# Substitutions in a minibinder against an IrrE N-terminal-like domain-containing protein

The target is an IrrE N-terminal-like domain-containing protein from Eubacteriales, or possibly one domain of it.

Target sequence: MKIEETVNILGTDYNISVNTKPLERDADGLCIPYSKQLLICPVAHIADEIETTEGKEKAFKETVRHEVIHAFFMESGLPELSNNESVVNWLAIQFPKMQKTFEELGVEE

Starting minibinder, 94 residues: SSSSSKEKKSIARQILNALDKASKYPSKSDRMAMFKLLFAALVYILADDDDDDEESFNEAKSKIMAKLREIAKNGGDISAFIKFMKELAAKVLQ

This is the structural model for those sequences.
Amino acid sequence: MKIEETVNILGTDYNISVNTKPLERDADGLCIPYSKQLLICPVAHIADEIETTEGKEKAFKETVRHEVIHAFFMESGLPELSNNESVVNWLAIQFPKMQKTFEELGVEE
Amino acid sequence: SSSSSKEKKSIARQILNALDKASKYPSKSDRMAMFKLLFAALVYILADDDDDDEESFNEAKSKIMAKLREIAKNGGDISAFIKFMKELAAKVLQ
Repeated sequence: MKIEETVNILGTDYNISVNTKPLERDADGLCIPYSKQLLICPVAHIADEIETTEGKEKAFKETVRHEVIHAFFMESGLPELSNNESVVNWLAIQFPKMQKTFEELGVEE
Repeated sequence: SSSSSKEKKSIARQILNALDKASKYPSKSDRMAMFKLLFAALVYILADDDDDDEESFNEAKSKIMAKLREIAKNGGDISAFIKFMKELAAKVLQ
């Protein structure tokens, strides 16, 4: 079953789809802002060095966050932040932990 | 090191500009999504030092989050949160 969805990012609809196109670039995912596309490799093809299904699923979710973060920065007019892979990688890893803290503190609105 | 003082200052300036822009988005959820991302990016540049000391990083993060809790507890709103973020970014620019 092909997974394809629409996600709204700061008022702009992006198509997010699971397909193997990122492998053509030796990548687990791609953010293509000008066509409003986020492309994510299937779990089975993510990070070949990871041997466990649990590890691959974790890497898949992290890849989704990574591409979504690229799109958020592009849509907000922050291409320099979007192009900073160190910031985007750190955010993709750490944001779930920070999100839990925001919820615990009641600052979600 | 993973970042230089010049790079951190560049990111801090971008965060300040983005905070002003994001505060004008009509959607509450869009404003909040951007504030969370910018806050997390700000925590990254404040805690990322040359020592790569995980204990120092966690302590800096904990102090920042304690201040956020104090703002929320005292009836602070989104404006107080933005003011706090601007103060943090300004320290990087000093």

## The site

The site is mostly helical. The target offers a hydrophobic surface that includes Leu10, Phe72, Trp90, Phe95, Met98 and Phe102, along with the acidic Glu80, Glu108 and Glu109. The binder's second helix covers much of this surface, while its first helix meets target Leu78 and Leu81 and its third reaches target Thr101 and Leu105.

The structures and the effect of every substitution are computed predictions, not measurements. Each trial alters the parent, meaning the best binder so far, and is compared with it.

## Trial 1: K28L + K36Q

K28L + K36Q is predicted to weaken binding, so the parent stays. Binder Gln36 still lies against target Phe95 and Phe102, but lacks the lysine's hydrogen bond to Gln99 and salt bridge with Glu108. Binder Leu28 keeps the contact with target Glu109. The lost polar interactions are a plausible cause, although neither substitution is tested alone.

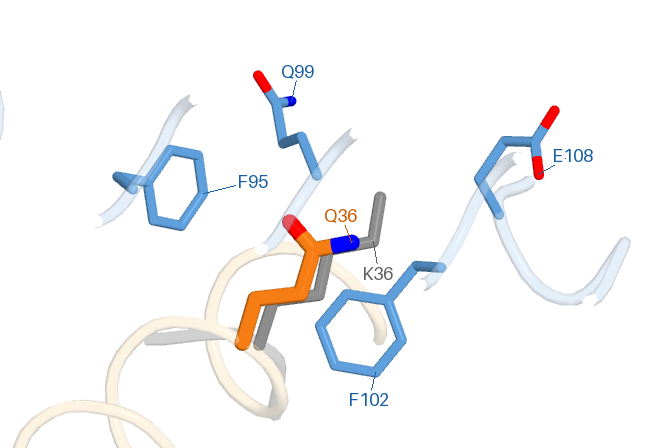
K36Q, with the old side chain in gray, the new one in orange, and target Phe95, Gln99, Phe102 and Glu108 in blue. The close-ups each come from a single predicted structure, whose polar contacts are dashed; the discussion ignores those that don't recur across predictions.

## Trial 2: S10E + M34T

This pair underperforms badly in silico and is discarded. In the parent, Met34 rests on target Leu10, Phe72 and Ser76, and binder Ser10 grazes target Glu80. The variant cannot be placed reliably on the target, so explanations are tentative: threonine may be too short to replace methionine, or the new glutamate may repel Glu80.

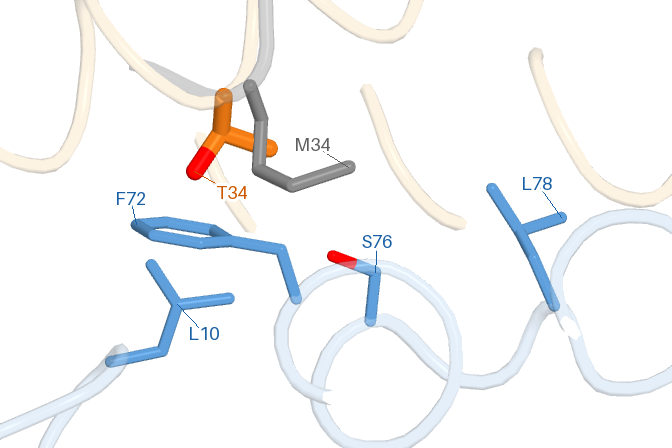
M34T with target Leu10, Phe72, Ser76 and Leu78.

## Trial 3: Q14L + K36F + M65A

Predicted binding weakens with these substitutions, and none is kept. Binder Phe36 retains target Phe102 but loses Phe95, Gln99 and Glu108, so an aromatic ring does not automatically suit aromatic neighbors. Binder Leu14 trades a hydrogen bond to target Glu80 for contact with Leu81, while binder Ala65 scarcely reaches target Thr101. Their separate effects are unresolved.

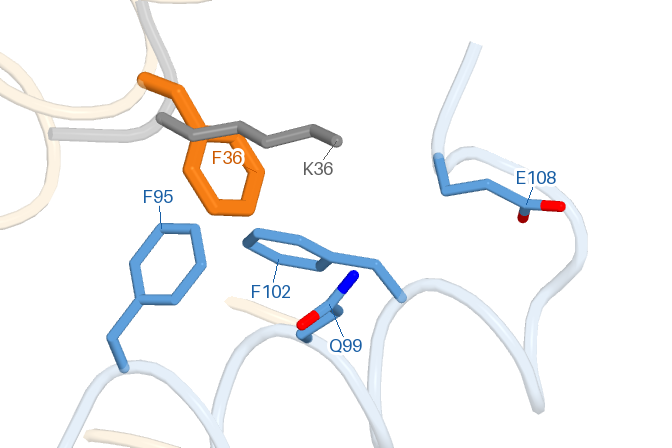
K36F beside target Phe95, Gln99, Phe102 and Glu108.

## Trial 4: A18G + Y44M + R69K

A18G + Y44M + R69K outperforms the parent in silico and replaces it. Binder Met44 covers target Val87 and Trp90, as the tyrosine did, and binder Lys69 stays on target Leu105. Binder Gly18 mostly withdraws from target Leu78. Elsewhere, binder Met34 gains target Phe73, and binder Tyr25 hydrogen-bonds to the backbone of target Glu75. Smaller side chains may let the helices settle differently.

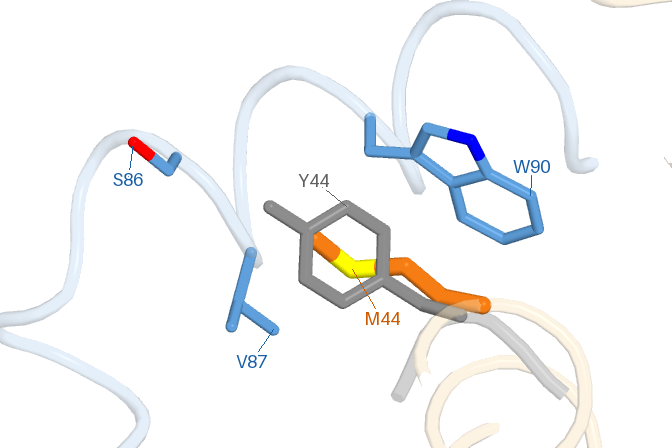
Y44M beside target Ser86, Val87 and Trp90.

## Trial 5: N17W + M34I

The pair is predicted to weaken binding sharply and is dropped. Binder Ile34 holds target Phe73 and Ser76 but loses Leu10 and Phe72. Isoleucine is hydrophobic too, but shorter and branched, which suggests that methionine's reach and flexibility matter. Binder Trp17 may share the blame, since it touches target Leu78 less than the asparagine did.

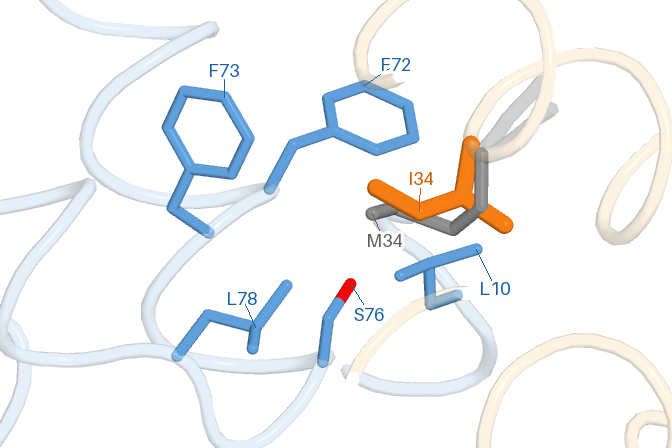
M34I among target Leu10, Phe72, Phe73 and Ser76.

## Trial 6: A33T + E54M

Predicted binding is essentially unchanged, and the parent stays. Binder Thr33 meets target Phe72 as the alanine did, so slightly more bulk seems tolerable there. Binder position 54, in the third helix, has no stable target contact in either design.

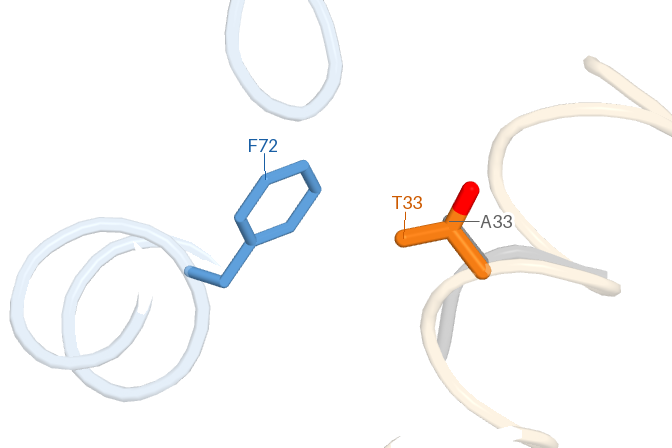
A33T next to target Phe72.

## Trial 7: Q14L + A40G

Q14L + A40G is predicted to strengthen binding, and both substitutions carry forward. Binder Leu14 contacts target Glu80 and Leu81, like the glutamine, but offers Leu81 a more hydrophobic partner. Binder Gly40 gives up the alanine's packing on target Met98 and only skims Trp90, Leu91 and Met98, perhaps easing the second helix's fit. Q14L also appears in the unsuccessful trial 3, a reminder that an outcome belongs to the whole combination.

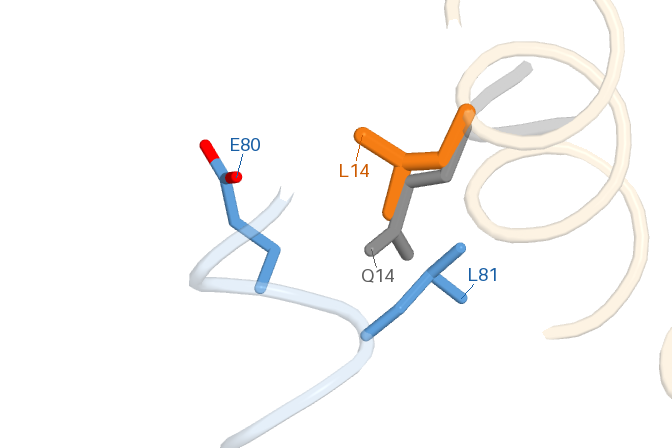
Q14L with target Glu80 and Leu81.

## Trial 8: K36M + M44L + I71V

This variant performs about as well as the parent in silico and is not adopted. Binder Met36 loses the lysine's salt bridge and hydrogen bond but lies along target Phe95, Gln99 and Phe102. Charge at this position therefore seems dispensable when a long, flexible, nonpolar chain takes its place. Binder Leu44 keeps target Val87 and Trp90, and binder position 71 makes no lasting contact.

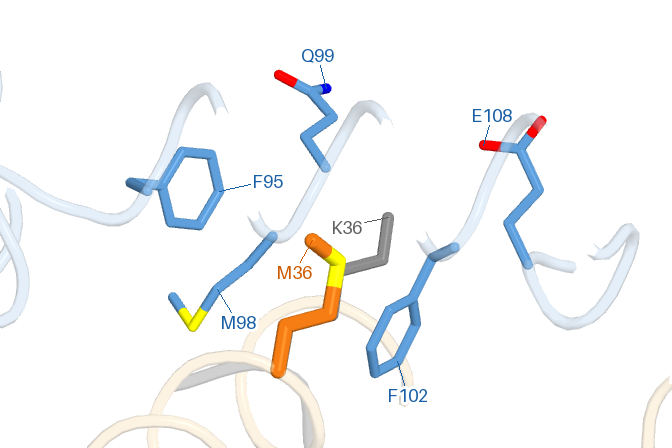
K36M among target Phe95, Met98, Gln99, Phe102 and Glu108.

## Trial 9: N17K + R31Q + K61N

Together these outperform the parent in silico, giving a new parent. Binder Lys17 leans on target Leu78, which the asparagine only brushed, probably using the hydrocarbon part of its side chain. Binder Asn61 comes just within reach of target Thr101, while binder position 31 remains without a steady partner. Binder Phe35 and Phe39 also gain target Phe102 and Met98, respectively, so the benefit may be partly indirect.

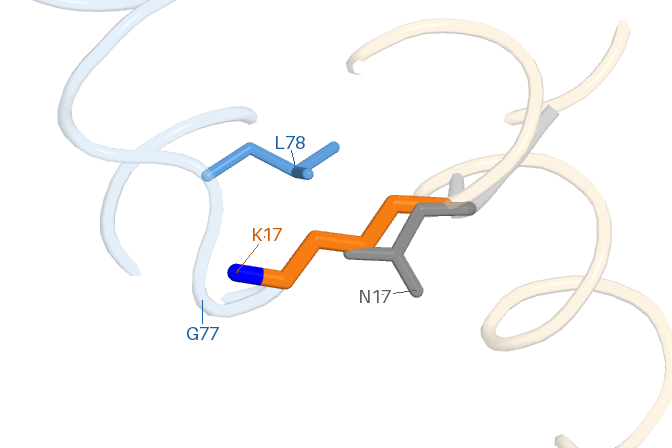
N17K beside target Gly77 and Leu78.

## Trial 10: D53S + M65A

D53S + M65A leaves predicted binding about level, so the parent is retained. Binder Ala65 surrenders most of the methionine's contact with target Thr101, Phe102 and Leu105. Neighbors may compensate: binder Asn61 now hydrogen-bonds to target Thr101, and binder Leu68 meets target Leu105. Position 53, in a binder loop, has no stable contact either way.

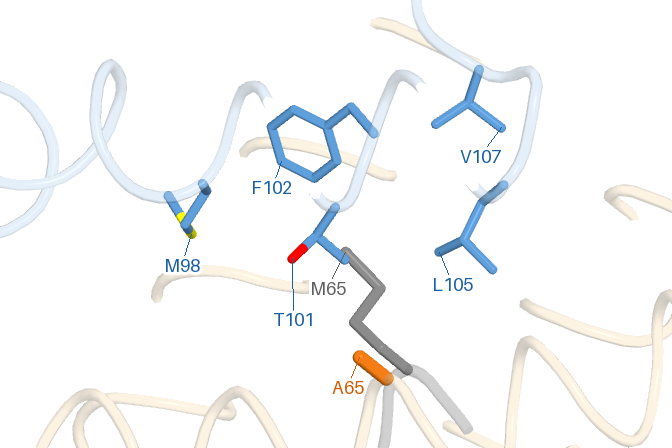
M65A with target Thr101, Phe102 and Leu105.

## Trial 11: L14Q + L68N

The pair underperforms in silico and is set aside. Binder Gln14 forms a hydrogen bond to target Glu80, while binder Asn68 loses the leucine's light contact with target Phe102 and Val107. Binder Phe39 and Phe81 lose hydrophobic contacts too. Added hydrogen bonding apparently fails to repay the replacement of these leucines with polar residues.

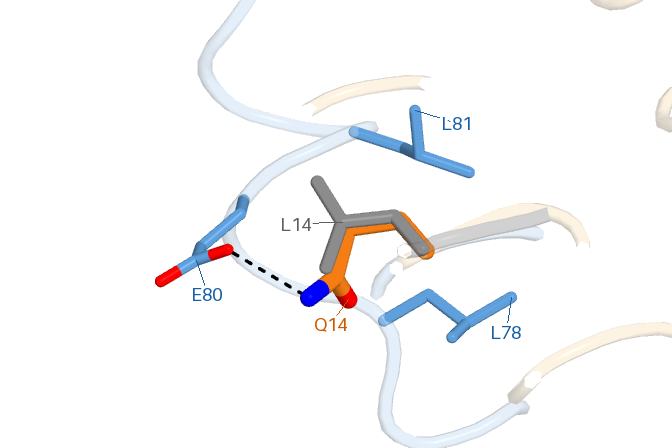
L14Q near target Leu78, Glu80 and Leu81.

## Trial 12: M65A + M85L

Predicted binding strengthens with M65A + M85L, which becomes the parent. Binder Ala65 again sheds packing, and binder position 85, in the fourth helix, has no steady target contact before or after. Binder Phe35 shifts from target Phe102 to Leu105 and Val107, and binder Met32 also reaches Val107. Since M65A is neutral alongside D53S on the same parent, Leu85 may help by adjusting the binder's internal packing.

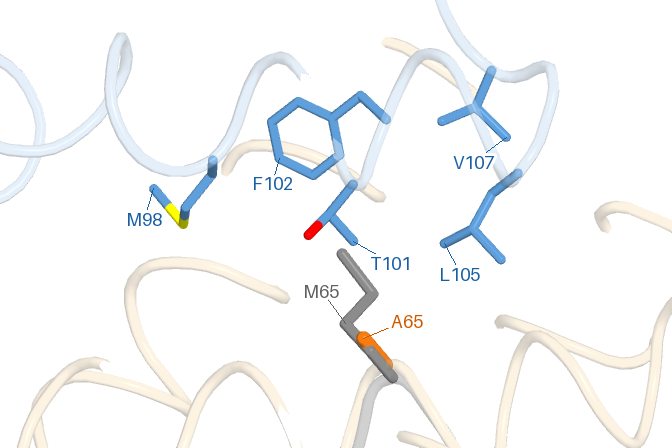
M65A with target Met98, Thr101, Phe102, Leu105 and Val107.

## Trial 13: G40Y + K69L

G40Y + K69L is predicted to weaken binding greatly and is rejected. Binder Tyr40 reaches target Leu91, Phe95, Met98 and Phe102 and hydrogen-bonds to the Gln99 backbone. However, binder Met32, Met34 and Phe35 each lose a contact, suggesting that the ring displaces its own helix. Binder Leu69 also exchanges the lysine's salt bridge with target Glu104 for contact with Leu105.

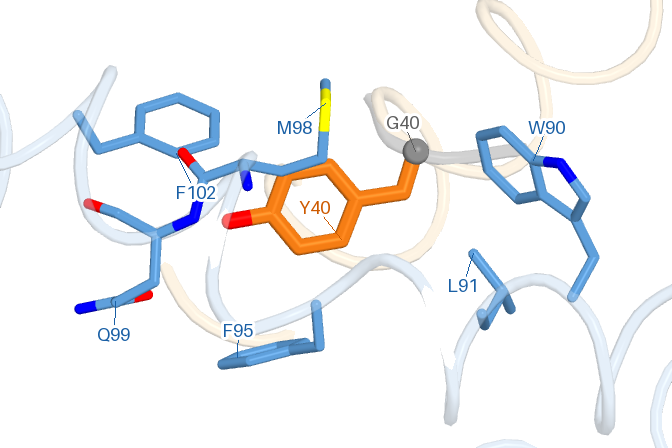
G40Y among target Leu91, Phe95, Met98, Gln99 and Phe102.

## Trial 14: I11S + L38A + K69I

This combination underperforms by a wide margin in silico, and the parent stands. No dependable bound arrangement emerges. In the parent, Ile11 and Leu38 touch the target only lightly, both near its Leu81, but they may support the binder's fold. K69I also removes the charge that pairs with target Glu104. Any of these losses could contribute.

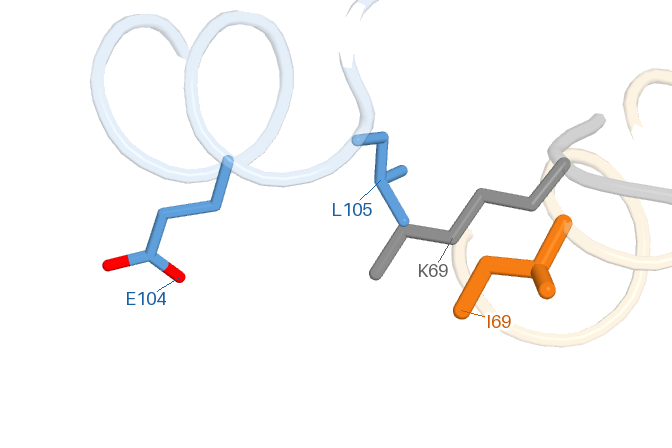
K69I with target Glu104 and Leu105.

## Trial 15: M34H + F39W

Much weaker binding is predicted for this pair, so it is dropped. Binder Trp39 extends the phenylalanine's coverage of target Met98 and Phe102 to Thr101 and Leu105, while binder Phe35 loses its hold on target Leu105 and Val107. Binder His34 leaves target Leu10, Phe72 and Phe73 and only grazes Ser76 and Leu78. As in trials 2 and 5, replacing Met34 accompanies a large decline.

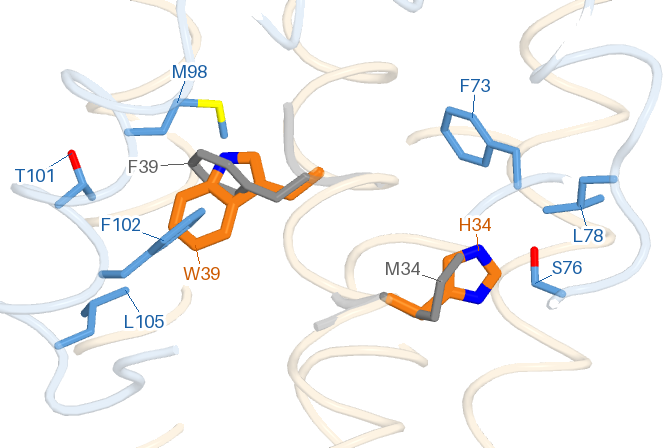
F39W and M34H with target Phe73, Ser76, Leu78, Met98, Phe102 and Leu105.

## Trial 16: E7Y + F35Y

E7Y + F35Y underperforms the parent in silico and is not kept. Binder Tyr7 gains a hydrogen bond to target Asn84, but binder Tyr35 leaves target Leu105 and Val107 and makes only faint contact with Phe102. The added hydroxyl may be poorly suited to that nonpolar patch.

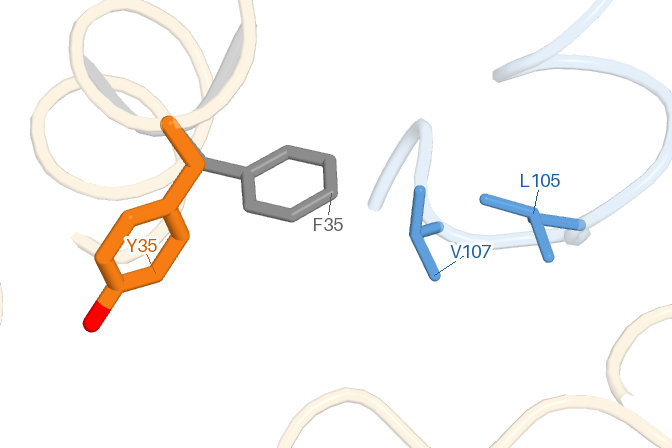
F35Y beside target Leu105 and Val107.

## Trial 17: L14G + A33Q + K36E

These substitutions are predicted to weaken binding severely and are discarded. Binder Glu36 loses target Phe95 and Val107 and brings a negative charge close to Glu108, where repulsion is likely. Binder Gly14 gives up most of the contact with target Glu80 and Leu81, another possible cost. Binder Gln33 still meets target Phe72.

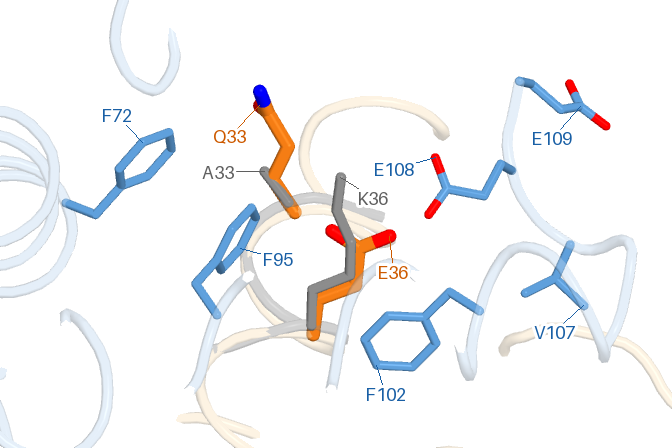
K36E and A33Q with target Phe72, Phe95, Phe102, Val107 and Glu108.

## Trial 18: L14F + N61F

The variant roughly ties with the parent in silico and does not replace it. Binder Phe14 keeps target Glu80 and Leu81, and binder Phe61 swaps a hydrogen bond to target Thr101 for packing against Met98 and Thr101. Binder Met32 and Phe35 lose target Val107, so gains and losses may cancel.

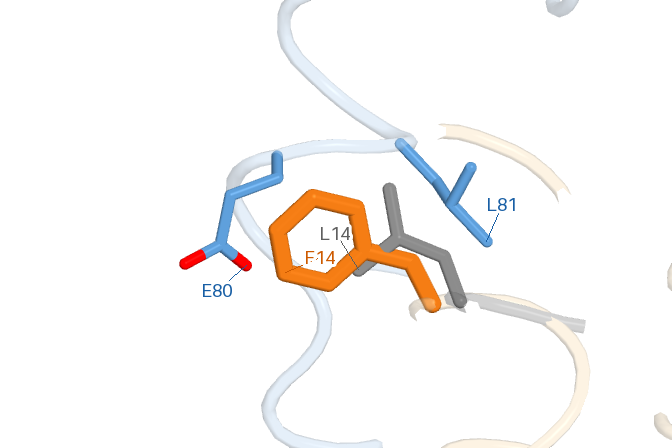
L14F next to target Glu80 and Leu81.

## The final design

The best design comes from trial 12 and far outperforms the start in silico. It carries Q14L + N17K + A18G + R31Q + A40G + Y44M + K61N + M65A + R69K + M85L.

Final sequence: SSSSSKEKKSIARLILKGLDKASKYPSKSDQMAMFKLLFGALVMILADDDDDDEESFNEANSKIAAKLKEIAKNGGDISAFIKFLKELAAKVLQ

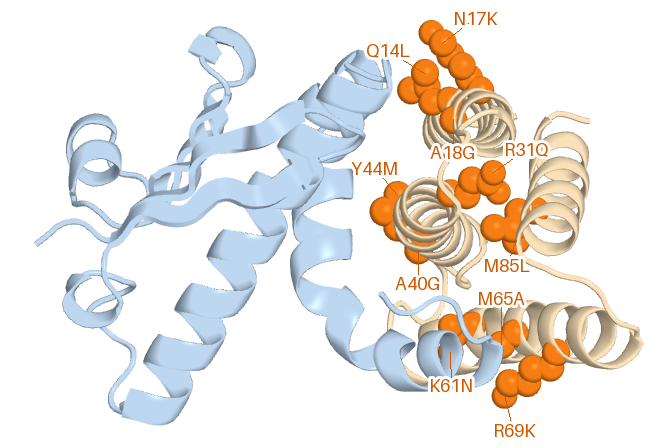
The final complex, with the target in pale blue, the binder in pale orange, and side chains that differ from the start as orange spheres.

## What this target wants from a binder

The predictions favor a largely hydrophobic face on the binder's second helix, although every preference is inferred from combined substitutions. The most consistent is for long, flexible Met34 against target Leu10, Phe72, Phe73 and Ser76. Binder Leu37 shares those phenylalanines, binder Phe35 covers target Leu105 and Val107, and binder Phe39 covers target Met98 and Phe102. Binder Val43 and Phe57, with methionine or leucine at 44, meet target Trp90. Binder position 36 suits lysine or methionine beside target Phe95 and Phe102, and binder position 40 does best small.

On the flanking helices, the favored binder has leucine or phenylalanine at 14 against target Leu81, and Lys17 against target Leu78. Binder Glu54 and Lys69 form salt bridges with target Lys97 and Glu104, respectively, and binder Asn61 hydrogen-bonds to target Thr101.

The predictions argue against replacing binder Met34, putting an acid at 36, adding a large ring at 40 or a hydroxyl at 35, and stripping the hydrophobic side chains from 11, 38 or 68. An added contact is not expected to help if it costs the packing along the rest of the second helix.